Substitutions in an antibody Fv directed at a Ruminococcus helix-turn-helix transcriptional regulator

Target, the regulator or possibly one domain of it: MPAKKITANDVISKRLRSIRAGNDITQAKIAKRLSMTQTAVSRWERQFGTMNAEQIVTYCKIIGANPEEIFAEYCRERSVRR

Starting Fv: VH: QVQLVQSGAEVKKPGSSVKVSCKASGGTLSKSVISWVRQAPGQGLEWMGWINPKISYINYAQKFQGRVIITADESSNTAYMELNSLKSEDTAVYYCAKTKAIYDDDDPTYFIGALDIWGQGTMVTVSS VL: DIVLTQTPLSLPVSLGDQASISCRSSQSLLDDDGDNLLHWYLQKPGQSPKLLIYKASNRESGVPDRFSGSGSGTDFTLKISRVEAEDLGVYFCSQKDEDGPLTFGAGTKLELK

Here is the predicted structure of the unmutated complex.
């Protein structure tokens, strides 16, 4: 059976979940801090490429990630996977 | 410090639309979460939705999904609520209200779900 | 949706009385940080609601210390130690969870006997 293709969003989603969980931060806590639904926070994490610049900076700041590094990683993964 | 000033009362026909404005002063709207709450005559309070302009996030109460449009204009420091397809049961006072926030170096880092600043209210009357 | 049930719906008092207003939630309002996310407002006749108490027990700036909030989980109480004329009006509790609507209690009208 052919393996499912891994997208740039899948790679970044795994990276973000690892950073967030490593810092003991739940999606529910992020939702509360930003006045968002937990469903919307989950969507950001799964679909990084749909976020605008301010959303990326805000989300990364909360979870303790460097937004410049995360965005650069996304761009590299996106170019490799076409 | 922050004040919310709303547009004036409106009388509307059924089937029409209304757009209520909420201008912030003494603070920046883009650093606020603004809720819209209505109150029919002699009735309780009903939440309609909120907007977080900083992150371009809007959440509508399910009851109003598809009929309400909440927006913000940073250049005029004004939030808007538009309610479409008006019915007589939409007759109410409409309030905008700011969510209480904790700030770190002038940036909001935590929104408490309490509404700490309210506009003066806008009466919208829907009658034939 | 989380339902907030206020009792009583009408509370007649004399000035100087102590008043006590209950708000009961259909679900626990205690969050994972240990905060009770229940808030209290007063709406005086012809005015907008005004925040009195946030997170069950914290007085908003400018609110007299005769107002106190207590409770945890599902049961909450607002007390006024000595009612003054400016305290008359309708009291509402509210809550907001992450995925549901912000909801209010039906209100308790504090009025003179």

The site centered on target residues K32 to A40, running from the end of one helix through the S35–T37 loop into the next helix. Heavy-chain CDR-H2 covered this loop and reached target W44, E54, Q55 and T58, while CDR-H3 lay against target K32 to S35. Acidic light-chain residues met target K29, A31, K32 and Q38. Residues are numbered sequentially along each chain, not by an antibody scheme. All structures and binding changes were computed, and none was checked by experiment.

Step 1. The first substitution was F to Y at heavy-chain position 111, where the phenylalanine rested on target L34 and S35. It yielded a binder predicted to grip the target about as firmly as the starting design, and it was not kept. Tyrosine touched the same two residues, and its hydroxyl apparently added nothing useful.

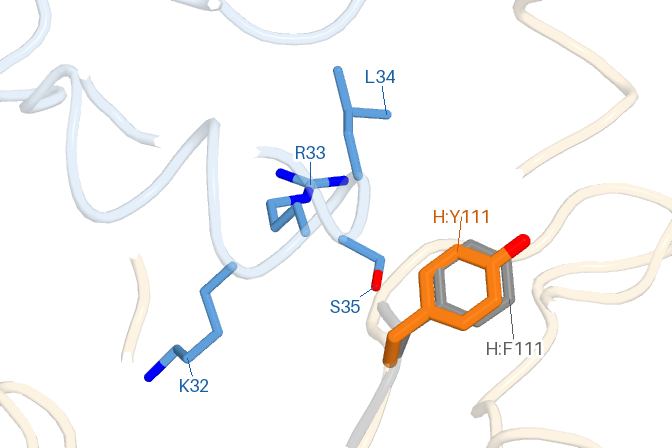
Heavy-chain F to Y at position 111, with the old side chain in gray, the new one in orange and target K32, R33, L34 and S35 in blue. Throughout, dashed lines are the polar contacts of just the one model drawn; the discussion ignores those that don't recur across predictions.

Step 2. I was changed to Y at heavy-chain position 55, in CDR-H2. The isoleucine sat among target L34, M36, W44 and T58, and its backbone hydrogen-bonded to target Q55. Under this substitution, predicted affinity went down, and isoleucine stayed. The variant could not be placed reliably on the target, so its contacts were unknown, but the ring may have been too large for this mostly nonpolar pocket.

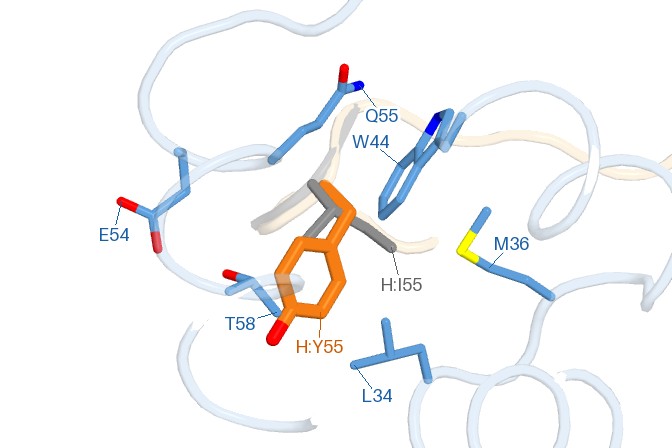
Heavy-chain I to Y at position 55, overlaid on the earlier design's pose, with target L34, M36, W44 and T58.

Step 3. The same isoleucine, with the same contacts, was next replaced by substituting I to W at heavy-chain position 55. Against the starting design, computed binding was far worse, and the variant was dropped. Again no dependable binding pose emerged. The greater loss with the larger ring was consistent with limited room in the pocket.

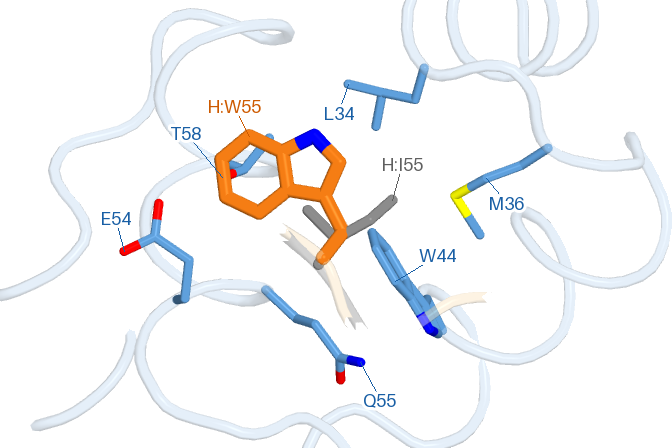
Heavy-chain I to W at position 55, overlaid on the earlier design's pose, with target L34, M36, W44 and T58.

Step 4. Two heavy-chain substitutions were made in CDR-H3, P to W at position 108 and T to R at position 109. The proline had no lasting target contact, and the threonine only grazed target R33. The variant was predicted to bind better and became the best design so far. Tryptophan lay against target R33, K61 and I62, while arginine also just grazed target R33. Heavy-chain F111 shifted from target L34 to R33 and gained a backbone hydrogen bond with target K32, and light-chain D99 gained a hydrogen bond to target T39. Added packing or a reshaped loop could explain the gain, but neither substitution was tested alone.

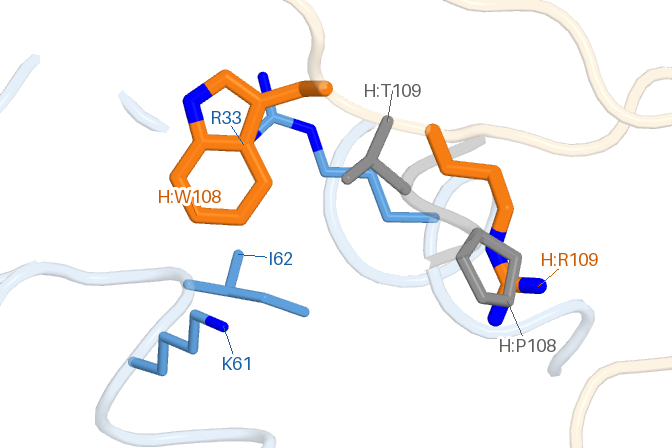
Heavy-chain P to W at position 108 and T to R at position 109, with the old binder overlaid on the new pose beside target R33, K61 and I62.

Step 5. D was changed to H at light-chain position 97, a CDR-L3 residue with no stable target contact. Judged against the best design so far, the variant's modelled hold was firmer, and the substitution was carried forward. Histidine made no stable contact either, although nearby light-chain D99 now touched target T37. The effect was presumably indirect, and the contacts did not establish its cause.

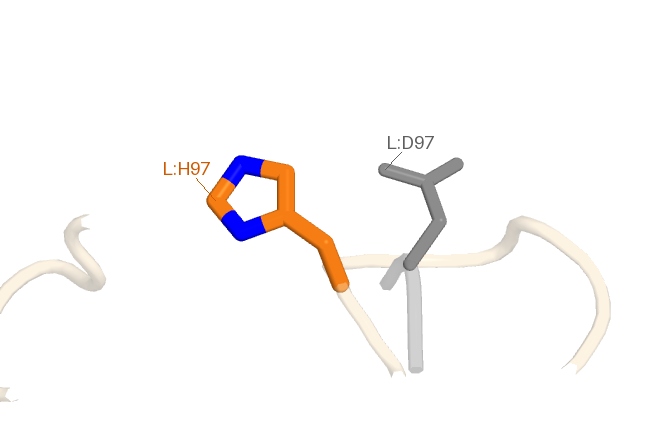
Heavy-chain residues aside, this view shows light-chain D to H at position 97, with no target residue near enough to be drawn.

Step 6. K was changed to F at heavy-chain position 54, where the lysine lay against target E54 and formed a salt bridge with it. The substitution was predicted to make the binder inferior to the best design so far and was discarded. Phenylalanine still touched target E54 but could not pair with its charge. That loss probably outweighed a new salt bridge between light-chain D35 and target K32.

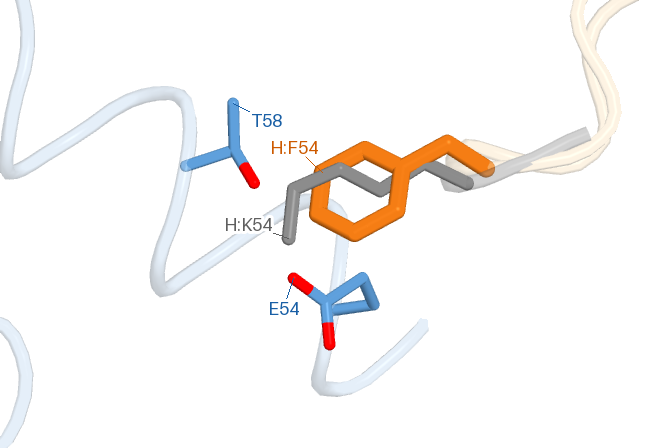
Heavy-chain K to F at position 54, with target E54 and T58.

Step 7. Y was changed to I at heavy-chain position 110, where the tyrosine leaned on target K32 and R33. This yielded a binder expected to grip more firmly, which became the best design so far. Isoleucine touched only target K32. Heavy-chain D104 left target R33 and joined heavy-chain D106 in salt bridges with target K29, while heavy-chain W50 gained a hydrogen bond to target S35. Removing the bulky ring may have let CDR-H3 settle more favorably.

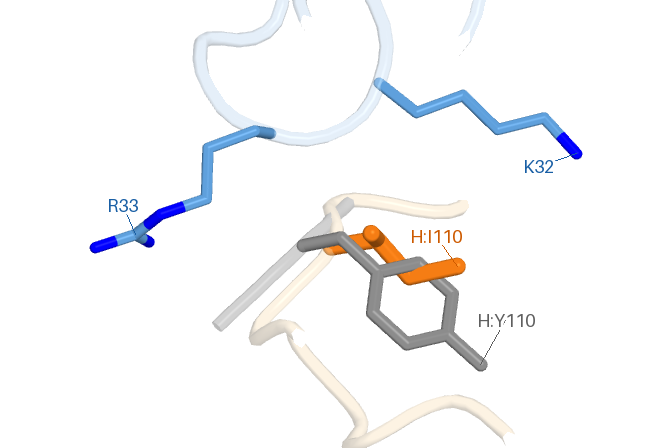
Heavy-chain Y to I at position 110, with target K32 and R33.

Step 8. N was changed to D at heavy-chain position 52, where the asparagine hydrogen-bonded to the backbone of target L34. Predicted affinity fell sharply, and asparagine was retained. Aspartate scarcely reached target L34, and heavy-chain W50 lost a hydrogen bond to target S35. Although similar in shape, aspartate cannot donate a hydrogen bond to a backbone carbonyl, and it probably left an unpaired charge in the interface.

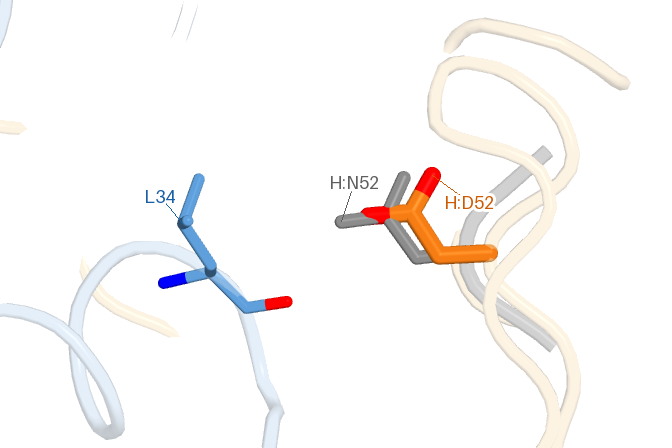
Heavy-chain N to D at position 52, with target L34.

Step 9. Two heavy-chain substitutions were combined, K to R at position 54 and F to L at position 111. The lysine paired with target E54, and the phenylalanine touched target R33 and S35 while bonding through its backbone to target K32. Relative to the best design so far, computed binding was far worse, and neither was kept. Arginine touched target E54 without a salt bridge. Leucine preserved the backbone bond but traded target R33 for L34, and heavy-chain R109 lost its backbone hydrogen bond to target R33. Either substitution could have caused the decline.

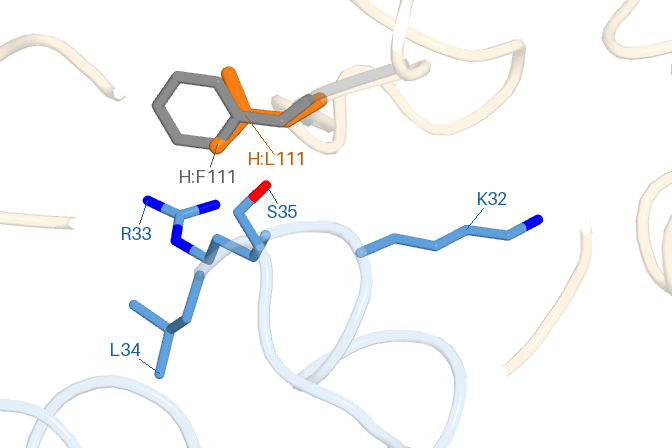
Heavy-chain F to L at position 111, with target K32, R33, L34 and S35.

Step 10. W was changed to I at heavy-chain position 108, where the tryptophan by then covered target I25, K29, R33 and I62. The variant was predicted to bind about as well, so tryptophan remained. Isoleucine reached only target R33, which heavy-chain I110 now also touched, and several polar contacts elsewhere disappeared. The contacts did not explain this tolerance, but the broad tryptophan surface appeared dispensable.

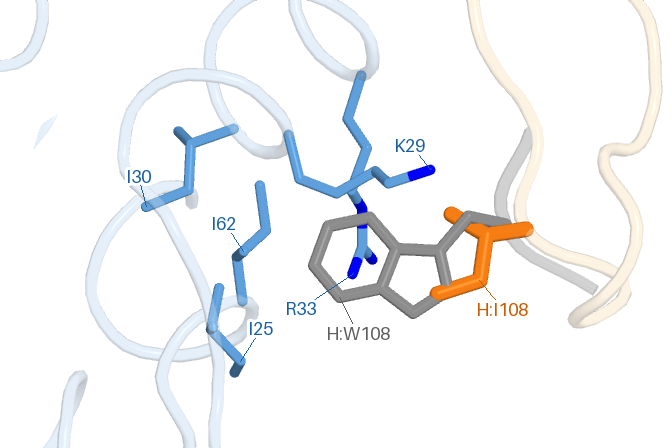
Heavy-chain W to I at position 108, with target I25, K29, R33 and I62.

Step 11. Y to F at heavy-chain position 57 was paired with D to W at light-chain position 33. The tyrosine rested on target M36 and A40 and hydrogen-bonded to the backbone and side chain of target T37, while the aspartate formed a salt bridge with target K32. Judged against the best design so far, the modelled hold was looser, and the pair was dropped. Phenylalanine kept the packing without the hydrogen bonds, and tryptophan lay across target A28, K29 and K32. Lost polar contacts at either position were a plausible cause.

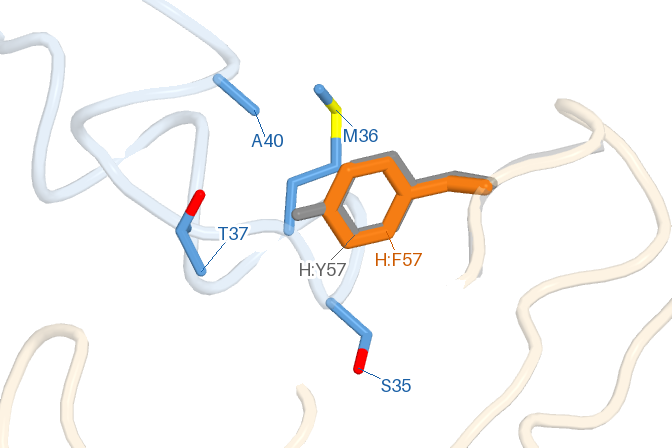
Heavy-chain Y to F at position 57, with target M36, T37 and A40.

Step 12. The heavy-chain substitutions were Y to N at position 57 and R to K at position 109. The tyrosine engaged target M36, T37 and A40, and the arginine made a backbone hydrogen bond to target R33 despite their like charges. The pair was predicted to make the binder far inferior to the best design so far and was rejected. Asparagine touched only target M36, lysine merely brushed target K32 and R33, and heavy-chain D104 and D106 switched from target K29 to R33. Losing the tyrosine's ring and hydroxyl probably contributed, although its share was not isolated.

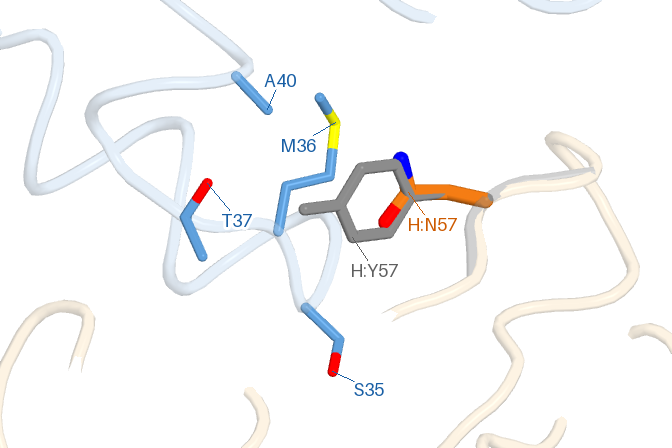
Heavy-chain Y to N at position 57, with target M36, T37 and A40.

Step 13. I to N at heavy-chain position 55 was combined with D to E at light-chain position 31. The isoleucine filled the pocket of target L34, M36, W44 and T58, and the aspartate paired with target K32. The resulting binder was expected to grip much less firmly and was set aside. Glutamate preserved the salt bridge. Asparagine hydrogen-bonded to the backbone of target L34 but gave up the packing, and heavy-chain Y57 lost its bond to the backbone of target T37. A polar side chain in a nonpolar pocket was the likelier cause, though it was not tested separately.

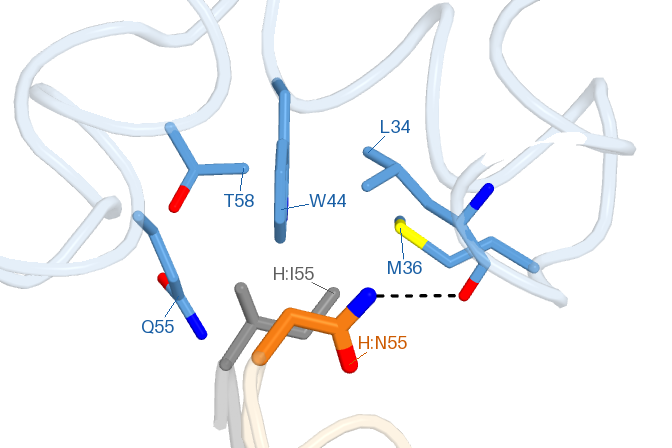
Heavy-chain I to N at position 55, with target L34, M36, W44, Q55 and T58.

Step 14. Y to A at heavy-chain position 57 accompanied D to E at light-chain position 99. The tyrosine contacted target M36, T37 and A40, while the aspartate touched target T37 and Q38 and hydrogen-bonded to target Q38 and T39. Under these substitutions, predicted affinity dropped steeply, and neither was adopted. Glutamate reproduced the aspartate's contacts, whereas alanine retained only target M36. This pointed to the missing tyrosine without excluding a cost from the longer acid.

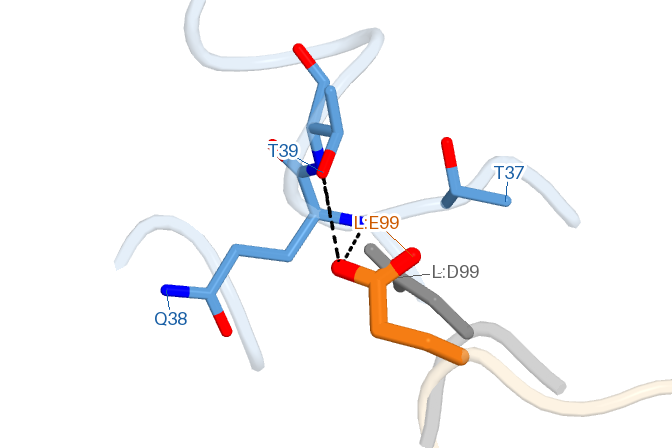
Light-chain D to E at position 99, with target T37, Q38 and T39.

Step 15. N was changed to Q at heavy-chain position 59, where the asparagine made marginal contact with target T37. Computed binding was roughly equivalent to that of the best design so far, which was retained. The longer glutamine settled against target T37, but heavy-chain W50 lost a hydrogen bond to target S35 and heavy-chain K54 lost its packing against target E54. These changes may have offset one another.

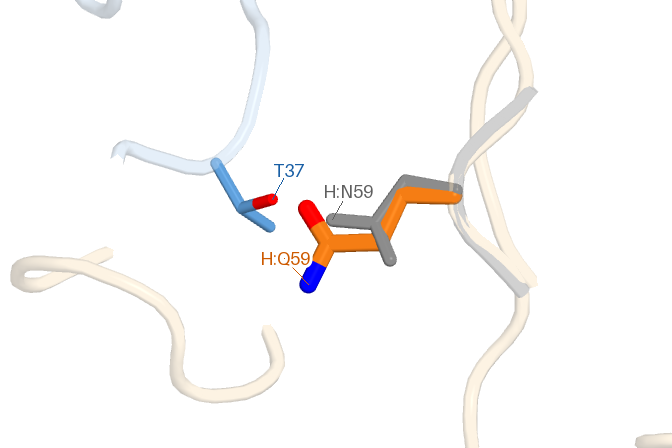
Heavy-chain N to Q at position 59, with target T37.

Step 16. Two heavy-chain substitutions were made, I to M at position 55 and Y to R at position 57. The isoleucine sat against target L34, M36, W44 and T58, and the tyrosine against target M36, T37 and A40. The variant was predicted to bind far worse and was discarded. Methionine touched target L34, Q55 and T58 but missed M36 and W44. Arginine kept target M36, made no bonds to T37 and approached the positive charge of target R43. Heavy-chain W50 also lost its hydrogen bonds to target S35. Poorer packing, lost bonds and repulsion may all have contributed.

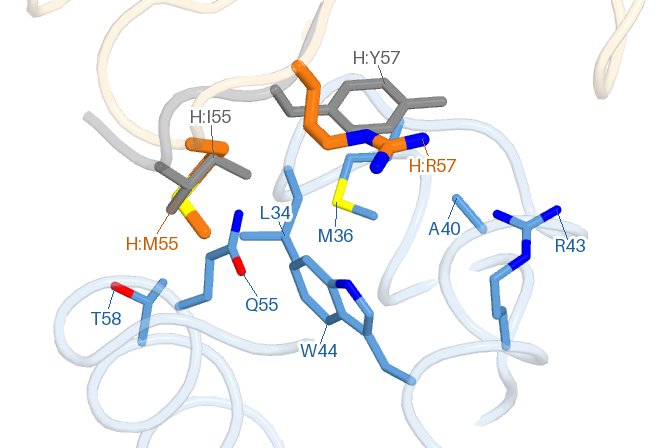
Heavy-chain I to M at position 55 and Y to R at position 57, with target L34, M36, A40, R43 and W44.

Step 17. I was changed to Q at heavy-chain position 110, where the isoleucine rested on target K32. Judged against the best design so far, the modelled hold was neither clearly firmer nor looser, and isoleucine stayed. Glutamine made the same contact. Heavy-chain D104 and D106 moved from target K29 to R33, and heavy-chain W108 exchanged target I25 for K61. The gain in step 7 therefore probably owed more to removing tyrosine than to isoleucine itself or to pairing with target K29.

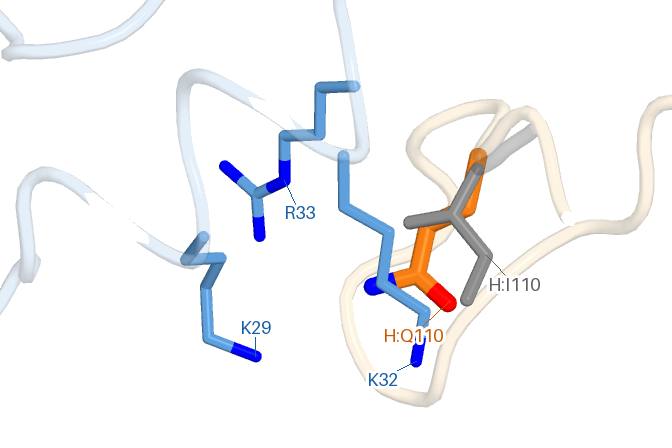
Heavy-chain I to Q at position 110, with target K29, K32 and R33.

The best design overall came from step 7 and was predicted to bind far better than the start, with a confidently modelled interface. It carried heavy-chain P to W at position 108, T to R at position 109 and Y to I at position 110, together with light-chain D to H at position 97.

Final Fv: VH: QVQLVQSGAEVKKPGSSVKVSCKASGGTLSKSVISWVRQAPGQGLEWMGWINPKISYINYAQKFQGRVIITADESSNTAYMELNSLKSEDTAVYYCAKTKAIYDDDDWRIFIGALDIWGQGTMVTVSS VL: DIVLTQTPLSLPVSLGDQASISCRSSQSLLDDDGDNLLHWYLQKPGQSPKLLIYKASNRESGVPDRFSGSGSGTDFTLKISRVEAEDLGVYFCSQKHEDGPLTFGAGTKLELK

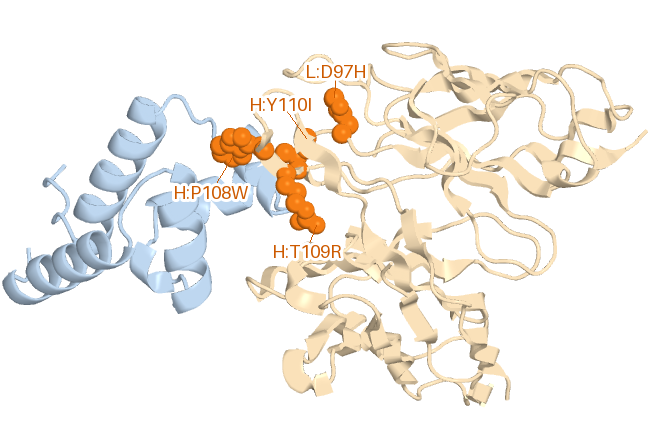
The whole final complex, with the target in pale blue, the binder in pale orange and the side chains that differ from the start as orange spheres.

Taken together, the predictions favored preserving the heavy-chain CDR-H2 core. This meant a neutral hydrogen-bond donor at position 52 for the backbone of target L34, lysine at 54 opposite target E54, and a compact, branched nonpolar side chain at 55 among target L34, M36, W44 and T58. Tyrosine at 57 appeared to suit target M36, T37 and A40 through both its ring and its hydroxyl, although it was only ever replaced alongside another residue.

The predicted gains arose in CDR-H3 and at light-chain position 97, where histidine was preferred to aspartate. With arginine at heavy-chain position 109, position 108 accepted tryptophan or isoleucine. Position 110 favored isoleucine or glutamine over tyrosine, and position 111 accepted phenylalanine or tyrosine in the starting design. The favored design also faced target K29 and K32 with acidic side chains (heavy-chain D104 and D106, light-chain D31 and D33) and held target Q38 and T39 through light-chain D99. The predictions argued against large aromatic rings at heavy-chain position 55, a negative charge at 52 and loss of the salt bridge at 54. Less directly, they also argued against asparagine or methionine at 55 and against giving up the tyrosine at 57.